Interviewer: What surface of the target does this binder cover?

Designer: A mostly helical face of a DUSAM domain-containing protein from Archangiaceae, where aromatic and other nonpolar side chains lie among charged ones. Every structure and outcome here is computed, with a prediction rather than an assay behind each verdict.

Interviewer: The target sequence is: MNEPHDWDKVLGLYARLERNEAIEPNADVHALCRRVARDVAISDDDAERALLTTQGTETLVREMRRRIFEGSRRLSRAFAESDRRKKSGDVAGAREVLEGVLAVEIVPLYRQHATTMLDYVDDPED

The starting minibinder, of 66 residues, is: MSKEEKVDDFVLGFPEHIRKAVRELVLAGDEDKLRERAIEMGVPEDDLDAVIALAKVPMWKLRKEQ

Backbone model:
Amino acid sequence: MNEPHDWDKVLGLYARLERNEAIEPNADVHALCRRVARDVAISDDDAERALLTTQGTETLVREMRRRIFEGSRRLSRAFAESDRRKKSGDVAGAREVLEGVLAVEIVPLYRQHATTMLDYVDDPED
Amino acid sequence: MSKEEKVDDFVLGFPEHIRKAVRELVLAGDEDKLRERAIEMGVPEDDLDAVIALAKVPMWKLRKEQ
Repeated sequence: MNEPHDWDKVLGLYARLERNEAIEPNADVHALCRRVARDVAISDDDAERALLTTQGTETLVREMRRRIFEGSRRLSRAFAESDRRKKSGDVAGAREVLEGVLAVEIVPLYRQHATTMLDYVDDPED
Repeated sequence: MSKEEKVDDFVLGFPEHIRKAVRELVLAGDEDKLRERAIEMGVPEDDLDAVIALAKVPMWKLRKEQ
């Protein structure tokens, strides 16, 4: 709990950009960006190209934040709707909602969460 | 991984108030009273359905692993 997760660090960098504060392009920031870029399905080539300049680094931070922000919102809405449909007896509809996430989501962690919930949508434990 | 770590990993990247609420619901372990507990915690009405649905998946996963 004393050290933030890599994703929290990137969100912190994004918050600095929104306050018009510079991000220092040091080795620690670059290593962080390389790790999180992989986490959100940005290719190593694209990440390395972005990191060549300060503006590229800022663009990369904004894109990584965007993928996390949009992915988490997409997932939370889908989980709520899928659960609502399951409770009303519409199991097929509950599955369709989660499959809709997988049709557009590229962030591996969020795809894994949608797949996990799909495994439980047919679970009679409701 | 500990139960807390599994929950924290599951909600990675979500807004802080949602992560906190889901963590508390999962750790309390009372599946029958998820909505009641979320309301008591002050989860905004617009977020209740999402928080409850997000909490269920870690609960199911943790039970299945036993």

Each mutant is compared with the template, the best design so far. What does Leu12→Thr do?

Designer: Leu12, in the binder's first loop, rests against target His5, Trp7 and Leu109, with a backbone hydrogen bond to Tyr110. The mutant ranks higher and becomes the template. Thr12 loses Trp7 but forms a backbone bond to target His113, while binder Gly13 takes over the Tyr110 bond. The smaller side chain may let the loop settle differently.

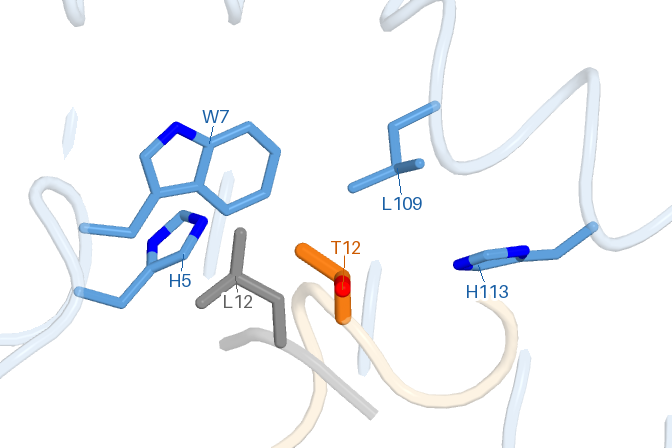
Leu12→Thr beside target His5, Trp7, Leu109 and His113, with the old side chain gray, the new one orange and target residues blue. In every panel, a dashed line is a polar contact in that particular model; the text goes by what most predictions agree on, which may be fewer bonds.

Interviewer: What about Pro15→Ile, Ala53→Leu and Leu54→Tyr together?

Designer: Pro15, in the loop, grazes target Ser72. On binder helix 4, Ala53 and Leu54 both meet target Phe79, and Ala53 also touches Asp83. The mutant ranks far lower, with no reliable binding pose. Larger side chains may crowd Phe79, though losing proline's rigidity could also matter.

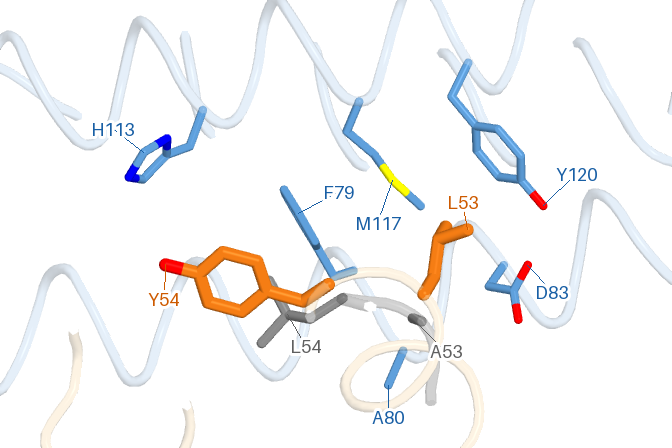
Ala53→Leu and Leu54→Tyr overlaid on the template's pose, near target Phe79, Ala80 and Asp83.

Interviewer: And Asp9→Glu?

Designer: Asp9, on helix 1, only brushes target His113. The ranking is essentially unchanged, so the template stays. Glutamate makes the same glancing contact with the same charge, which probably explains the tie.

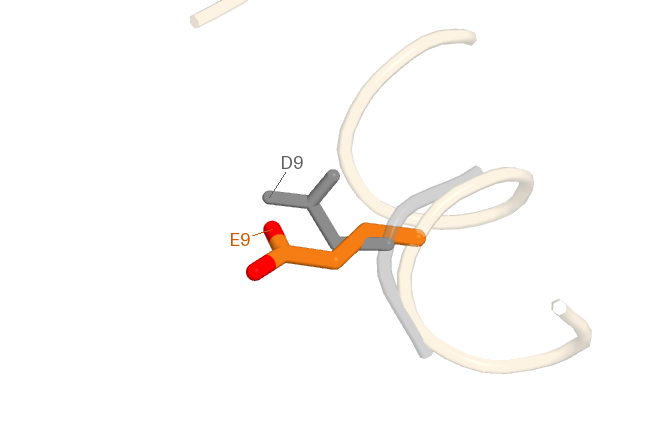
Asp9→Glu, with no target residue close enough to be drawn.

Interviewer: Suppose Asp9→Glu comes with binder Asp8→Glu and Phe14→Asp?

Designer: Binder Asp8 has no steady partner, and Asp9 skims target His113. Phe14, in the loop, lies against target Leu75, Ser76 and His113. The modelled interaction gets much weaker. Glu9 gains a backbone bond to His113, but Asp14 hardly reaches target Ser72, and binder Thr12 and Gly13 lose their backbone bonds. A carboxylate is costly to shield from water and may unsettle this loop, although its effect is not isolated.

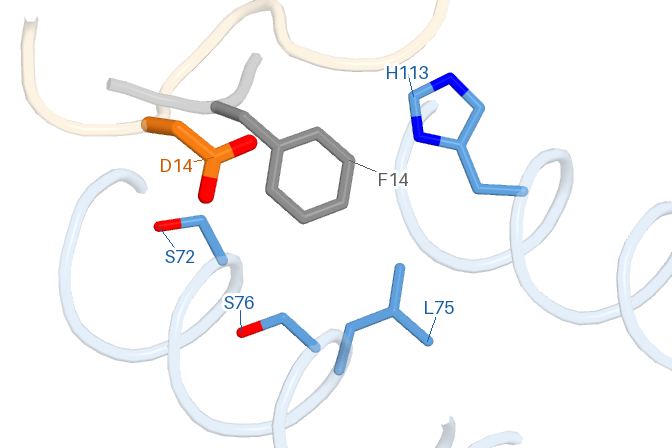
Phe14→Asp beside target Ser72, Leu75, Ser76 and His113.

Interviewer: How does Arg19→Tyr fare?

Designer: Arg19, on helix 2, forms a salt bridge with target Asp8. The substitution is computed to be strongly unfavorable, and the binder can no longer be placed with confidence. Tyrosine has no positive charge to offer, so the bridge may be an anchor.

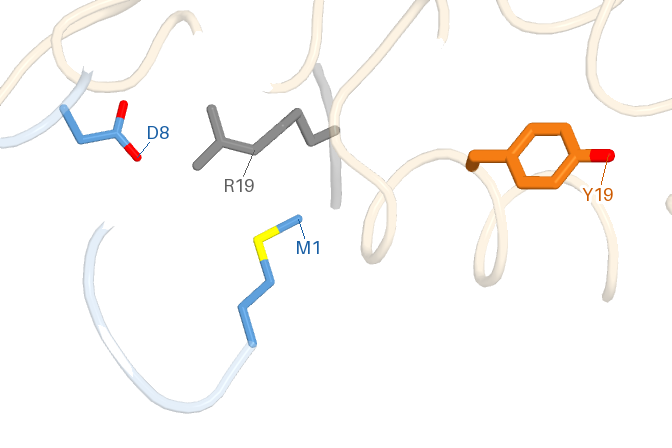
Arg19→Tyr overlaid on the template's pose, near target Met1 and Asp8.

Interviewer: What happens with Asp49→Glu?

Designer: Asp49, on helix 4, lightly touches target Ala80 and Arg84. This mutant ranks lower. Glu49 keeps only the faint Ala80 contact, so the extra methylene perhaps carries the charge away from the arginine.

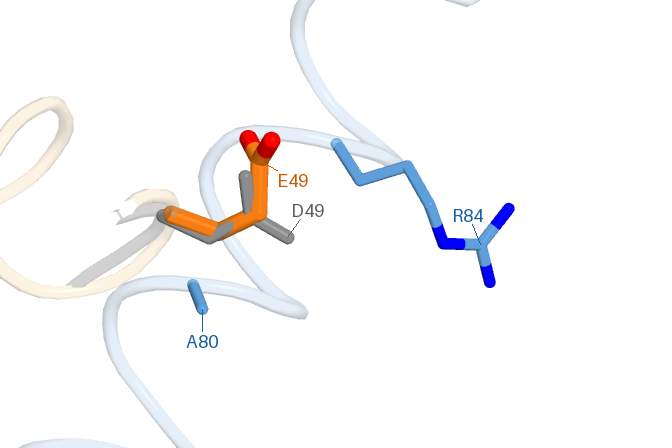
Asp49→Glu beside target Ala80 and Arg84.

Interviewer: Take Lys3→Ile, Thr12→Leu and Ile52→Val. What follows?

Designer: Lys3 and Ile52 make no lasting target contact. Thr12 touches target His5 and Leu109 and has its backbone bond to His113. The combination is computed to be favorable, and all three substitutions enter the template. Leu12 recovers target Trp7 and the Tyr110 bond, binder Asp9 bonds to His113, and binder Val57 reaches target Met117. Since threonine beats leucine when changed alone, the gain may come from positions 3 and 52, though neither new residue has a steady contact to explain it.

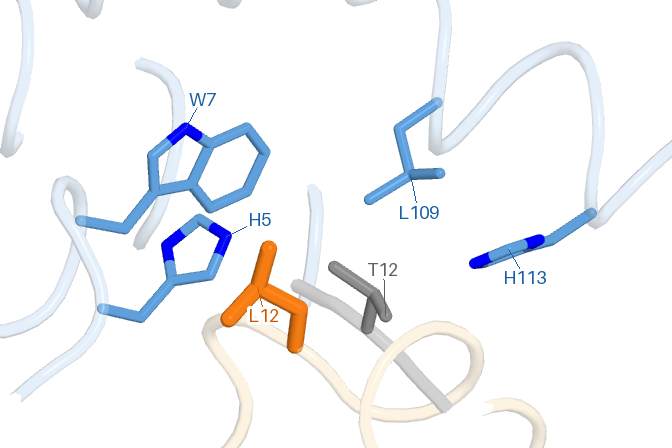
Thr12→Leu beside target His5, Trp7, Leu109 and His113.

Interviewer: And Met41→Leu?

Designer: Met41, on helix 3, has no stable contact with the target. The predicted effect is neutral, and methionine stays. Leucine finds no partner either, so this nonpolar swap probably leaves the interface alone.

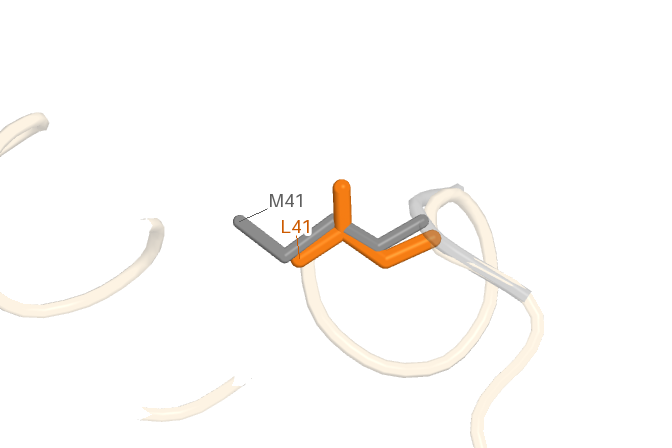
Met41→Leu, with no target residue near enough to show.

Interviewer: What of Leu12→Arg, Lys56→Arg and Trp60→Phe?

Designer: Leu12 sits against target His5, Trp7 and Leu109. On helix 4, Lys56 pairs with target Asp83 and touches Tyr120, while Trp60 lies on Asp119, Tyr120 and Asp123 and hydrogen-bonds to Asp123 and Asp126. The set is expected to reduce affinity sharply. Arg12 adds a salt bridge to target Asp8 and Arg56 adds one to Glu125, but Phe60 has no steady contact and binder Val57 leaves target Phe79 and Tyr120. Phenylalanine lacks tryptophan's size and ring NH, a plausible cause, though the other substitutions may contribute.

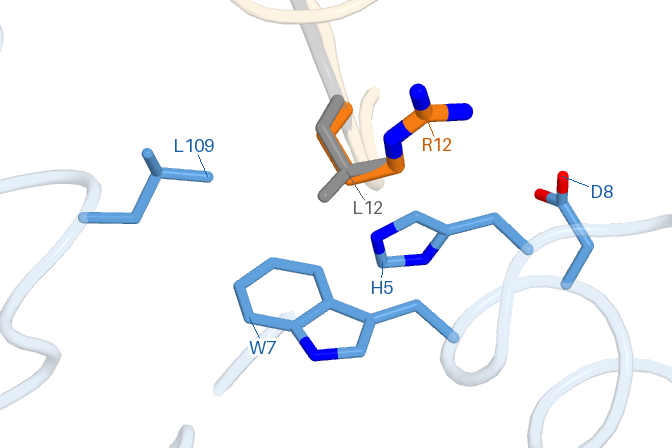
Leu12→Arg beside target His5, Trp7, Asp8 and Leu109.

Interviewer: How about Asp9→Pro, Arg19→Leu and Arg63→His?

Designer: Asp9 has a backbone bond to target His113, while Arg19 and Arg63 form salt bridges with target Asp8 and Asp126, respectively. The mutant ranks far below the template and has no dependable pose. Removing Arg19 is again a suspect, but proline could also distort helix 1, and mostly neutral histidine is a poor stand-in for arginine.

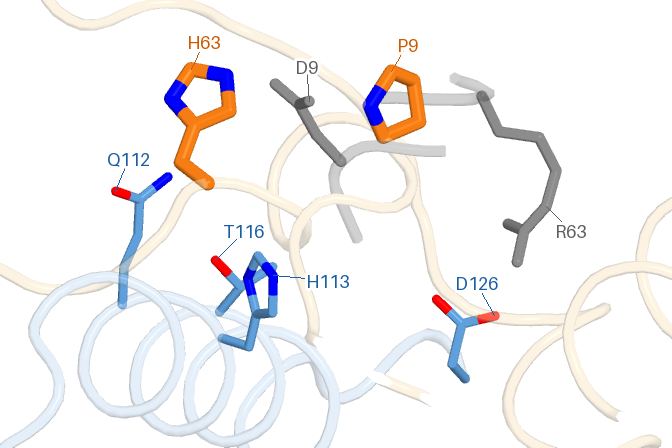
Asp9→Pro and Arg63→His overlaid on the template's pose, near target Gln112, His113, Thr116 and Asp126.

Interviewer: What do Ala53→Glu, Leu54→Gly and Lys64→Val do?

Designer: All are on helix 4. Ala53 meets target Phe79 and Asp83, Leu54 meets Phe79, and Lys64 pairs with target Asp123. Together they are computed to be highly unfavorable, leaving the binder's placement uncertain. Glutamate may repel Asp83, glycine may loosen the helix and its packing, and valine cannot form a salt bridge. Their shares cannot be separated.

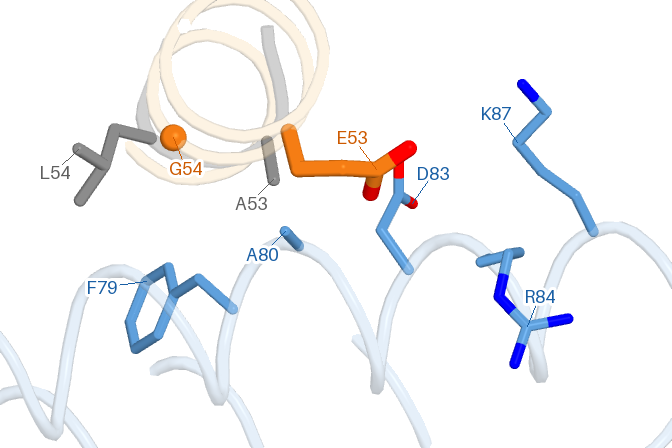
Ala53→Glu and Leu54→Gly overlaid on the template's pose, near target Phe79, Asp83 and Arg84.

Interviewer: And Leu12→Asn, Gly13→Leu and Ala53→Ile?

Designer: Leu12 covers the patch around target Trp7, Gly13 has a backbone bond to target Ser72, and Ala53 faces Phe79 and Asp83. The modelled interaction becomes far weaker, and no convincing pose emerges. Asparagine gives up nonpolar surface, the loop may need glycine's flexibility, and isoleucine may be too bulky at 53.

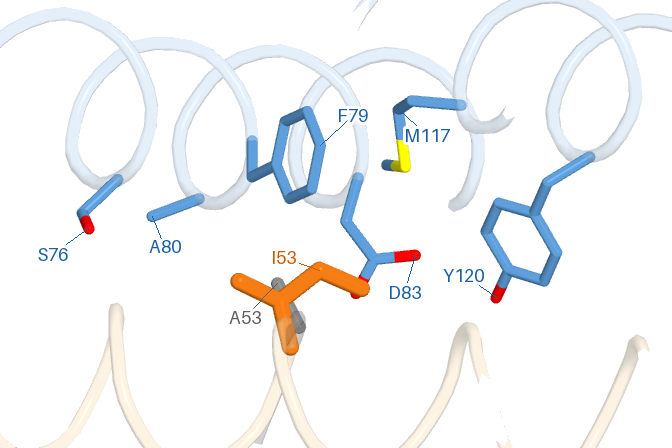
Ala53→Ile beside target Ser76, Phe79, Ala80 and Asp83.

Interviewer: Where do Phe10→Glu, Gly13→Ile and Val57→Leu land?

Designer: Phe10, on helix 1, presses against target Phe79 and His113, and Gly13 bonds to Ser72. Val57, on helix 4, contacts target Phe79, Met117 and Tyr120. This mutant ranks much lower, without a trustworthy pose. Trading an aromatic ring for a charge beside Phe79 is a likely cost, but either enlarged side chain could also interfere.

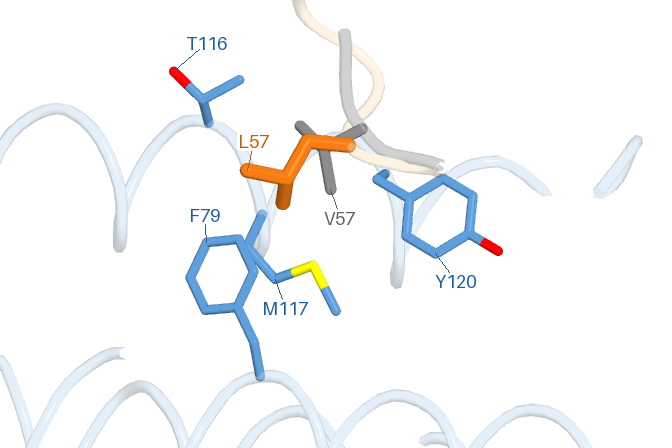
Val57→Leu overlaid on the template's pose, near target Phe79, Thr116, Met117 and Tyr120.

Interviewer: What does Phe14→Gln do on its own?

Designer: In this template, Phe14 lies on target Ser72, Leu75 and Ser76. The mutant ranks about level, so phenylalanine stays. Gln14 touches Ser72 and hydrogen-bonds to its backbone. Binder Phe10 gains target Thr116, while Leu12 loses its bond to Tyr110. The new contacts may offset the lost ones, suggesting that a ring is not essential here.

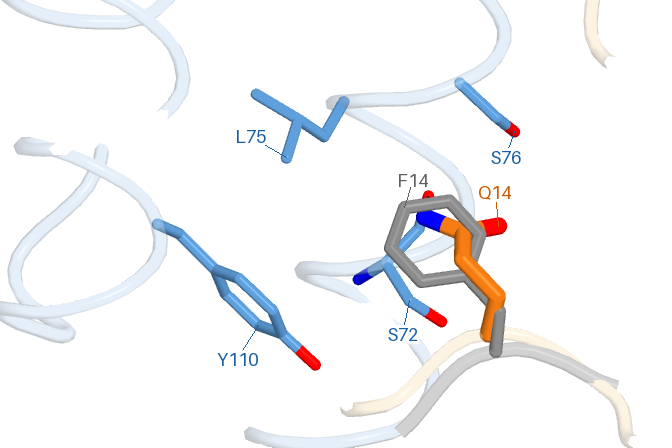
Phe14→Gln beside target Ser72, Leu75, Ser76 and Tyr110.

Interviewer: What about Asp9→Glu with Glu31→Leu and Pro58→Arg?

Designer: Asp9 has its backbone bond to target His113. Neither Glu31, in a loop, nor Pro58, in helix 4, steadily touches the target. These substitutions are expected to enhance affinity, and all are carried forward. Glu9 keeps the bond and reaches target Leu109, binder Asp49 settles against Ala80, and Leu31 and Arg58 find no regular partner. Replacing proline might steady the helix. No single substitution can take the credit, especially as Asp9→Glu alone is neutral in an earlier template.

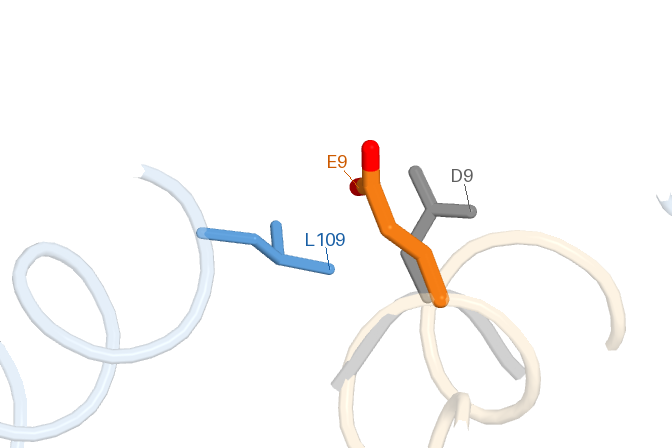
Asp9→Glu beside target Leu109.

Interviewer: And Val57→Ile?

Designer: Val57 nestles among target Phe79, Met117 and Tyr120. The modelled interaction gets weaker. Ile57 keeps those neighbors and binder Lys56 gains Tyr120, but binder Glu9 loses Leu109 and His113, and Phe10 loses Phe79. The added methyl group may nudge helix 1 out of place.

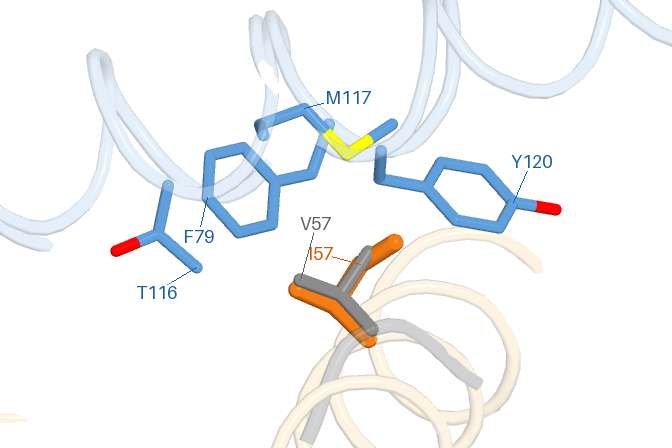
Val57→Ile beside target Phe79, Thr116, Met117 and Tyr120.

Interviewer: Which design ranks highest overall?

Designer: The one carrying Lys3→Ile, Asp9→Glu, Glu31→Leu, Ile52→Val and Pro58→Arg, with Leu12 restored. It ranks far above the start, and its interface is confidently predicted. Its sequence is: MSIEEKVDEFVLGFPEHIRKAVRELVLAGDLDKLRERAIEMGVPEDDLDAVVALAKVRMWKLRKEQ

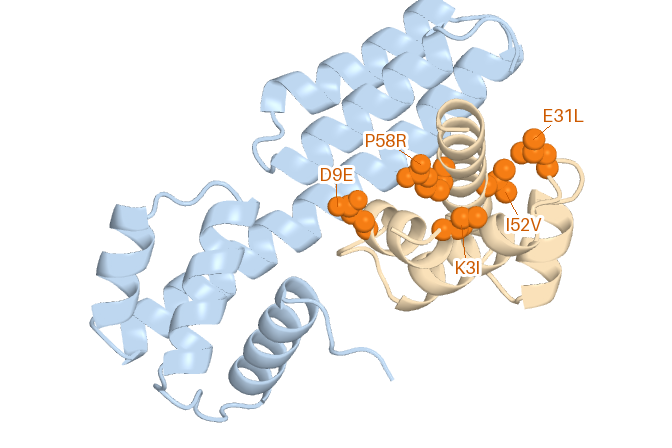
The whole final complex, with the target pale blue, the binder pale orange and side chains that differ from the start as orange spheres.

Interviewer: So what does this target want from a binder?

Designer: The predictions favor a closely fitted nonpolar center, with binder Phe10, Ala53, Leu54 and Val57 around target Phe79. Even isoleucine is unfavorable at 57. Every mutant that replaces Ala53 or Gly13 ranks far lower, so small residues look safest there, though those substitutions never come alone. The loop accepts leucine or threonine at 12, and phenylalanine or glutamine at 14.

Around that center, they favor complementary polar groups. The clearest case is binder Arg19 opposite target Asp8. Binder Asp49, preferred over glutamate, pairs with target Arg84, while binder Lys56, Arg63 and Lys64 meet target Asp83, Asp126 and Asp123, respectively. Binder Trp60 supplies both a broad ring against target Tyr120 and a hydrogen-bond donor for the nearby aspartates.

The predictions argue against removing Arg19 and, less directly, against shrinking Trp60 or placing acids at 10, 14 or 53. Positions outside the interface also deserve attention, since most of the retained substitutions have no steady contact with the target.